# Fitting a nanobody to the protease Prp

How can one binder cover exposed hydrophobic side chains while also satisfying the charges and backbone groups around them? That is the problem at this site on the ribosomal processing cysteine protease Prp from Eubacteriales, where helices, strands and loops bring all three together.

Target sequence: MEQKSRQAVWRVYRSISMLSIQIEWSKEKFELNVVGHAGYAEHGKDIVCAAVSVIVGMLANEIENHEEMYPGQQVEVKSGLAMIHTAYRSKLRANIVFGMVVDALLALEEQYPEYIKILISKTMGVWG

Starting nanobody (VHH): EVQLVESGGGLVQAGGSLRLSCVASGIDISMSLLAWYRQPPGNERDWVATIYRRRKEYADSVKGRFTVSRDNAKNTLYLQMNSLEPEDTATYYCWDILDDIWGQGTLVTVSS

Co-folded model of the target and the binder:
């Protein structure tokens, strides 16, 4: 078992744990949930957690700085949990903003598949 | 204006294969978030598979048997269904999630 992380930015309790990322994206809403055992990363050793934190932070800033574009937005970012849920007024803006976020996260998963698991869930249930 | 048209459904024996097609117009499917759903007779629609970019996701009940793919040149989404079972009998729909547009469906019947 690897020694605990020493980086202040992000901490992983177990070396084999994964960040679990759930994305729901529909015409009505965008939901991003990032869950993992969080702690401060030791001295730059957890570049995966740092990269995810930057991407999440950028999306959170976009939503908070443009609240009128994101009705019903809920943003909670803390150690081990990020939750960004919102509707959106502009399909064009949403496609650009959310597309960049999702593409960046998928690229990270491709590069670090042992540390990131992404699920892009359906948002429509069986109720038509 | 987005339109989706499914085809390729039919009657097949258990253990057989079918490939469903969903031809899209009014969108560039290479940039789309697309899914396959199915509705068994007398039941609700069930999620089958989702494709976004190179990312593919599958329901547990079809993993290893079904493959979603697309042909960007033909603007067509595919569902390859292998090792079909009678419980796969359903009307299969493609869905453009971001535009909330469904196709009309194509019926697949798997006989034992």
């Amino acid at each position: 078992m690897e020694q605990k992380s020493r980086q202040a930015v992000w901490r992983v309790y177990r070396s084999i744990s994964m960040l679990s990322i759930q994305i729901e994206w529909s015409k009505e809403k965008f939901e991003l949930n990032v869950v993992g055992h969080a702690g401060y990363a030791e001295h730059g050793k957890d570049i995966v957690c740092a990269a995810v934190s930057v991407i999440v932070g950028m999306l959170a800033n976009e939503i908070e700085n443009h609240e009128e574009m994101y009705p019903g937005q809920q943003v909670e970012v803390k150690s081990g949990l990020a939750m960004i849920h919102t509707a959106y007024r502009s399909k064009l803006r949403a496609n650009i903003v959310f597309g960049m976020v999702v593409d960046a996260l998928l690229a990270l998963e491709e590069q670090y598949p042992e540390y990131i698991k992404i699920l892009i869930s359906k948002t429509m249930g069986v109720w038509g | 204006e987005v339109q989706l048209v499914e085809s390729g459904g039919g009657l097949v024996q258990a253990g057989g294969s079918l490939r469903l097609s969903c031809v899209a117009s009014g969108i560039d499917i290479s940039m789309s978030l697309l899914a396959w759903y199915r509705q068994p007779p007398g039941n609700e629609r069930d999620w089958v598979a989702t494709i976004y970019r190179r990312r593919k996701e599958y329901a547990d009940s079809v993993k290893g048997r079904f493959t979603v793919s697309r042909d960007n040149a033909k603007n067509t989404l595919y569902l390859q269904m292998n090792s079909l079972e009678p419980e796969d009998t359903a009307t299969y729909y493609c869905w453009d999630i971001l535009d909330d547009i469904w196709g009309q469906g194509t019926l697949v019947t798997v006989s034992s």

All structures and binding effects here are computed, and none has been tested experimentally. Residues are numbered sequentially along each chain, without an antibody numbering scheme. Each trial is compared with the parent sequence, the best design up to that point.

## Trial 1: R53W

What happens when tryptophan replaces R53 in the binder's CDR2 loop?

Prediction: Predicted affinity falls sharply, and R53 stays. The arginine forms a salt bridge with D103 on a target helix, whereas the variant has no reliable modeled pose. Losing the charge pair is a likely cause, though ring bulk may contribute.

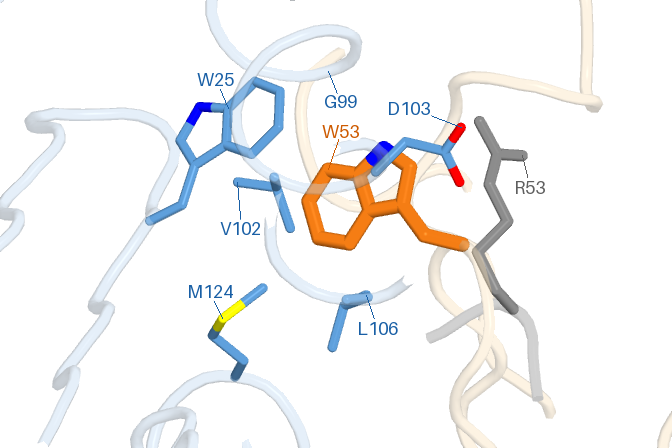
R53W, with the old side chain gray, the new one orange, and target residues including D103 and L106 blue. In every panel, a dashed line is a polar contact in that particular model; the text counts only contacts that most of the models share.

## Trial 2: Y52F

What if the neighboring binder residue, Y52, becomes phenylalanine?

Prediction: Predicted affinity falls, so tyrosine is retained. Its ring lies against target W25, V102, L106 and I120, and it hydrogen-bonds to target D103. Phenylalanine lacks only the hydroxyl, yet the binder's placement becomes uncertain, suggesting that this bond matters.

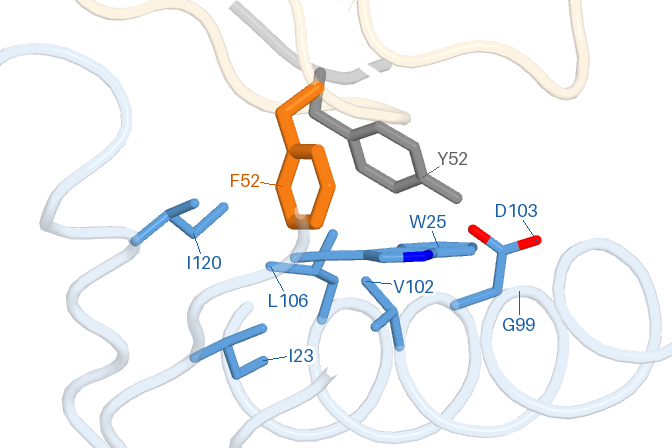
Y52F among target W25, V102, D103, L106 and I120.

## Trial 3: Y52N

How does asparagine fare at binder position 52?

Prediction: Y52N brings a large fall in predicted affinity and is discarded. No dependable pose emerges. Asparagine can form hydrogen bonds, but is probably too short and polar to cover the target's hydrophobic patch and reach D103.

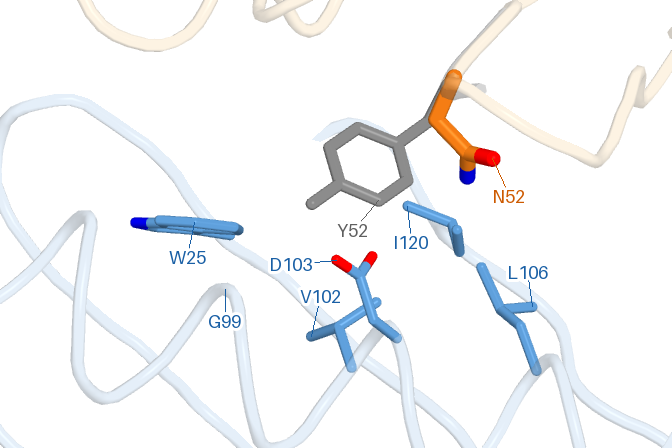
Y52N laid onto the parent's pose, near target W25, D103 and L106.

## Trial 4: Y52G

And if glycine takes the place of binder Y52?

Prediction: Predicted affinity falls steeply, leaving the parent sequence in place. The variant cannot be positioned with confidence. Glycine removes both ring and hydroxyl, and may also loosen the loop.

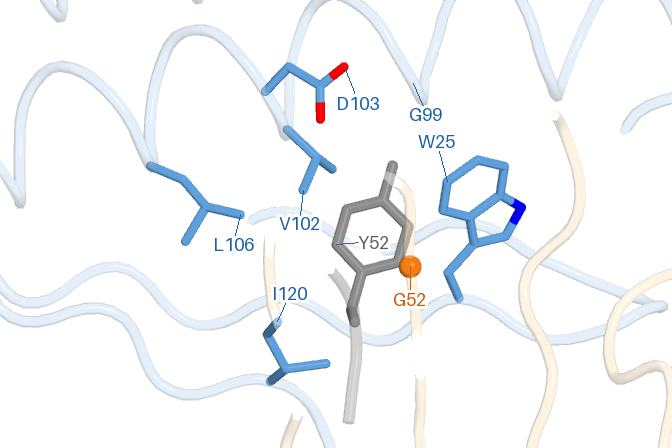
Y52G beside target W25, V102, D103 and I120.

## Trial 5: R54N

What follows from changing CDR2 residue R54 to asparagine?

Prediction: Predicted affinity is essentially unchanged, and the mutation is not adopted. The salt bridge to target E110 disappears, N54 finds no consistent partner, and binder E57 stops resting against target I120. The bridge seems to contribute little, as is common for charge pairs exposed to water.

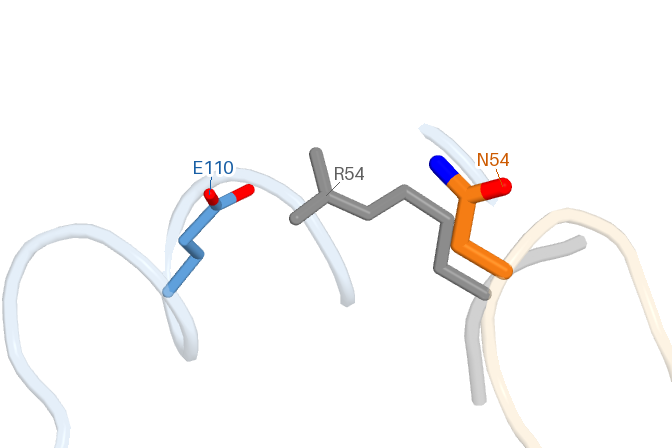
R54N with target E110.

## Trial 6: R53K

How does the binder respond to lysine in place of R53?

Prediction: Predicted affinity holds about level, so the parent sequence stands. Lysine keeps the salt bridge with target D103 and also nestles against it, while binder E57 loses its packing with target I120. Set beside R53W, this suggests that positive charge is the important feature.

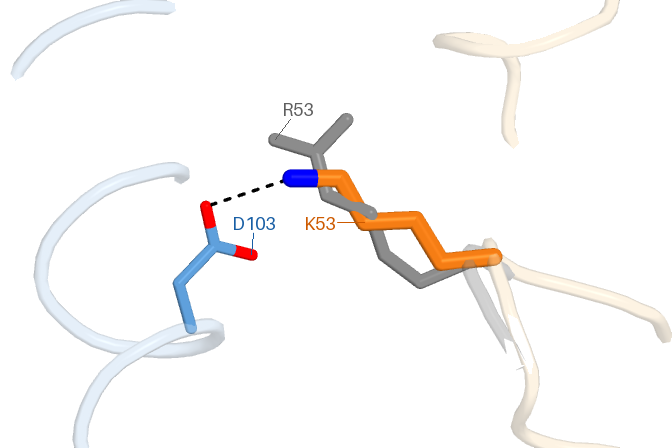
R53K with target D103.

## Trial 7: E57I

What does isoleucine do in place of CDR2 residue E57?

Prediction: Predicted affinity falls a long way, and E57 is kept. Glutamate touches target I120 and hydrogen-bonds to its backbone; the variant's binding geometry is unresolved. An isoleucine side chain cannot make that bond, which may explain why it fares poorly even beside a hydrophobic residue.

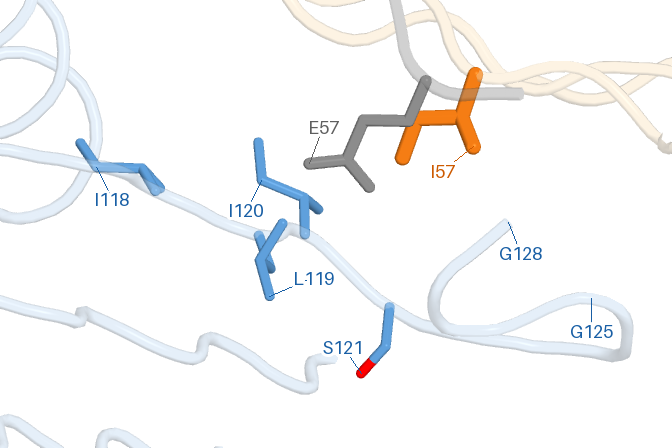
E57I near target L119, I120 and S121.

## Trial 8: Y52R

What if binder Y52 becomes arginine?

Prediction: The fall in predicted affinity is large, and tyrosine remains. Arginine could in principle pair with target D103, but no trustworthy pose appears. Its charge probably suits the surrounding hydrophobic patch much less well than an aromatic ring.

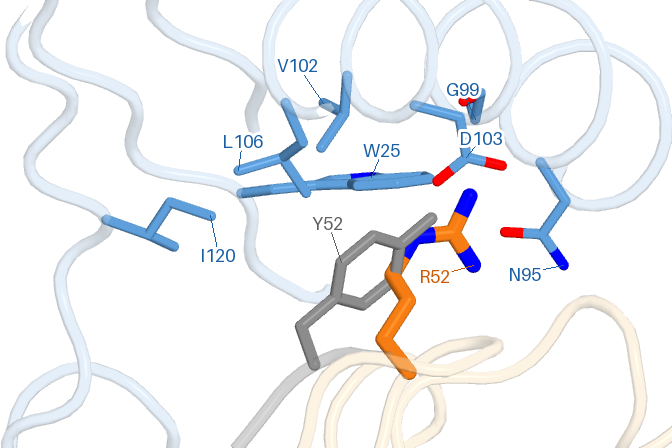
Y52R among target W25, V102, D103 and L106.

## Trial 9: R54W

What happens with tryptophan at binder position 54?

Prediction: Predicted affinity rises, and R54W enters the parent sequence. The salt bridge to target E110 gives way to packing against L106 on the same helix. Since asparagine gives up the bridge at little cost, the gain plausibly comes from covering nonpolar surface.

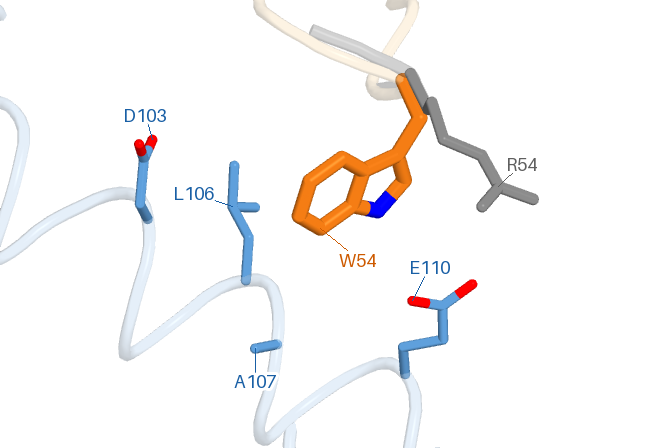
R54W beside target D103, L106, A107 and E110.

## Trial 10: R53V

How does valine fare in place of binder R53?

Prediction: Predicted affinity falls sharply, and the mutation is dropped. Arginine both touches target D103 and pairs with its charge, while valine leaves the pose in doubt. Large and small uncharged replacements now point to the same need for a cation.

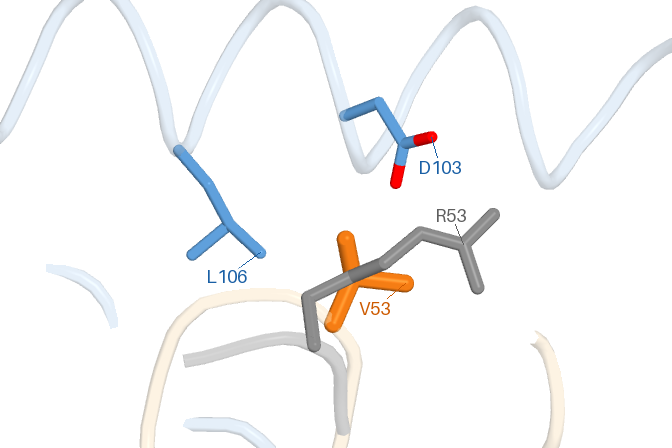
R53V laid onto the parent's pose, with target D103 and L106.

## Trial 11: I97Q

What comes of replacing I97, in the binder's CDR3, with glutamine?

Prediction: A large rise in predicted affinity carries I97Q forward alongside R54W. Isoleucine simply rests against target S26. Glutamine keeps that contact and hydrogen-bonds to the backbone of target W25, while its own backbone bonds to that of target K27. These bonds likely secure CDR3 along the end of the target strand.

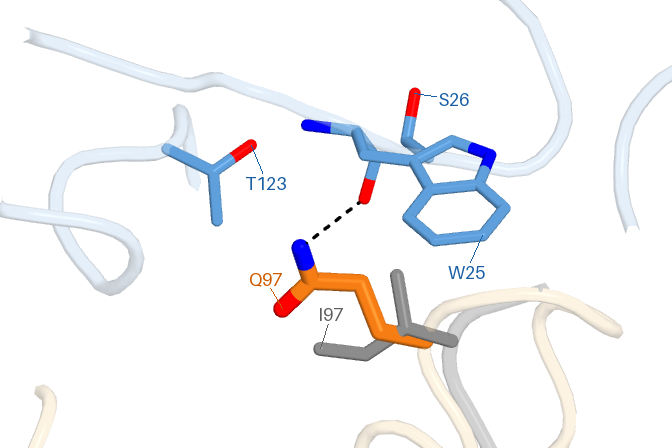
I97Q near target W25, S26 and T123.

## Trial 12: L98F

What if CDR3 residue L98 becomes phenylalanine?

Prediction: Predicted affinity falls steeply, so leucine stays. Both side chains lie against target W25, and that contact alone does not explain the result. Elsewhere, binder W54 loses its packing with target E110, hinting that the bulkier ring may shift the binder.

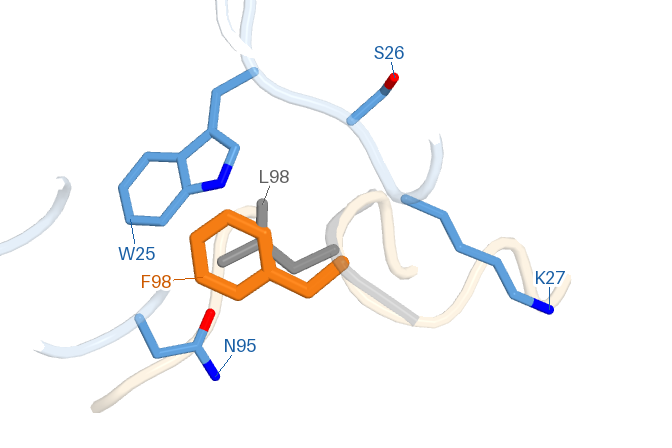
L98F beside target W25, S26, K27 and N95.

## Trial 13: D100I

What is the effect of isoleucine in place of CDR3 residue D100?

Prediction: Predicted affinity falls greatly, and D100 is retained. Aspartate touches target K27 but sits near the like charge of target E28. Isoleucine would remove that repulsion, yet yields no reliable pose. This charged loop may prefer a polar neighbor.

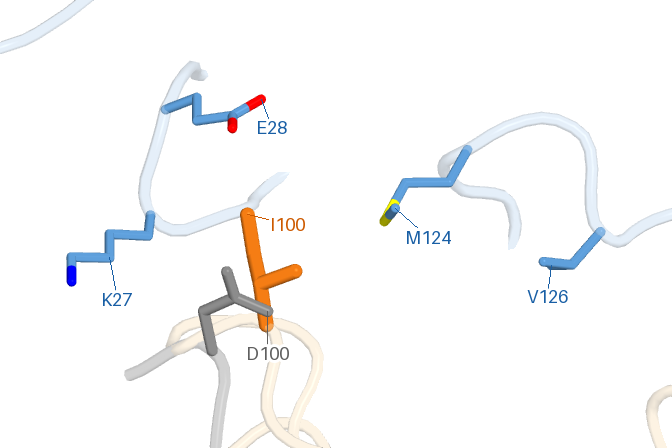
D100I near target K27 and E28.

## Trial 14: D100Y

And tyrosine at binder position 100?

Prediction: With D100Y, predicted affinity falls, and the parent sequence is unchanged. Tyrosine keeps the contact with target K27, adds packing with target S26 and E28, and hydrogen-bonds to S26. The added contacts do not account for the loss; aspartate's charge or small size may matter more.

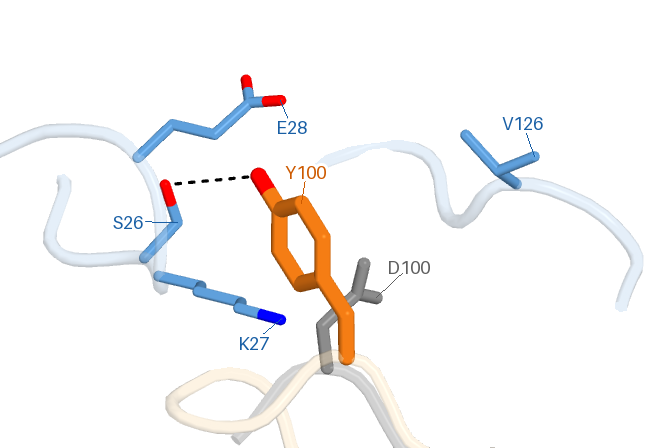
D100Y with target S26, K27 and E28.

## Trial 15: R55K

What happens when lysine replaces CDR2 residue R55?

Prediction: Predicted affinity rises, and R55K joins the parent sequence. Either residue lies against target L106 and I120, forms a salt bridge with E109 and hydrogen-bonds to the I118 backbone. Binder W54 even loses a hydrogen bond to target E110, so the contacts leave this gain unexplained.

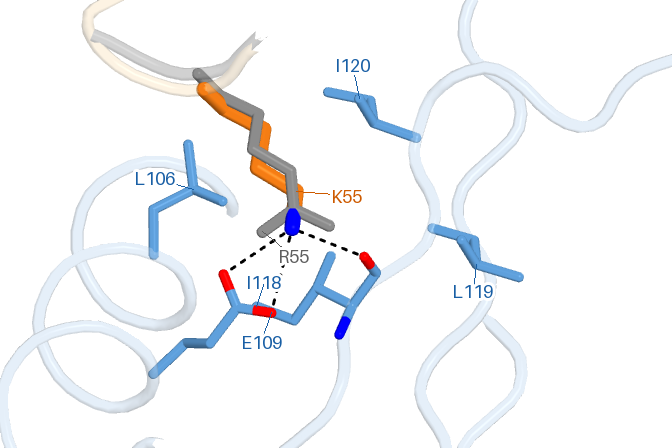
R55K among target L106, E109, I118 and I120.

## Trial 16: L98M

How does methionine fare in place of binder L98?

Prediction: Predicted affinity barely moves, and L98 is kept. Methionine preserves the contact with target W25, against which binder Q97 gains packing and binder L33 loses it. A flexible chain of roughly leucine's size seems easier to accommodate than phenylalanine.

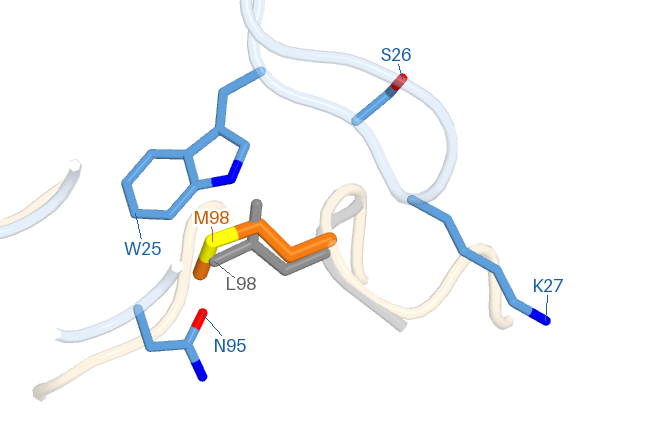
L98M beside target W25, S26, K27 and N95.

## R54W, I97Q and R55K together

The best design carries these three mutations. Its predicted affinity is far above that of the starting nanobody, and its interface is modeled with confidence.

Final sequence: EVQLVESGGGLVQAGGSLRLSCVASGIDISMSLLAWYRQPPGNERDWVATIYRWKKEYADSVKGRFTVSRDNAKNTLYLQMNSLEPEDTATYYCWDQLDDIWGQGTLVTVSS

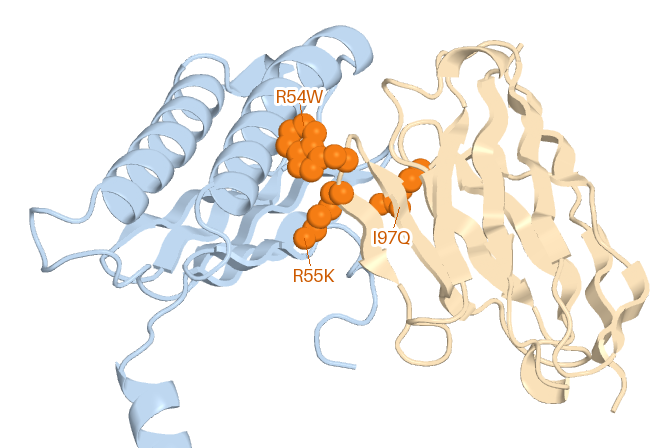
The whole final complex, with the target pale blue, the binder pale orange and the side chains of W54, K55 and Q97 as orange spheres.

## What does this target want from a binder?

In CDR2, the predictions favor tyrosine at 52, whose ring covers the hydrophobic patch while its hydroxyl reaches target D103, and arginine or lysine at 53 to pair with the same acid. They prefer tryptophan at 54, which ends up over target L106, A107 and E110, and lysine at 55 facing target E109. Glutamate at 57 engages the backbone of target I120 and S121.

In CDR3, they favor glutamine at 97 for backbone hydrogen bonding, leucine or methionine at 98 against target W25, and aspartate at 100. Binder D99 pairs with target K91, though no trial tests its importance.

The predictions argue against replacing binder Y52, removing the charge at 53, placing isoleucine at 57 or phenylalanine at 98, and trading D100 for isoleucine or tyrosine.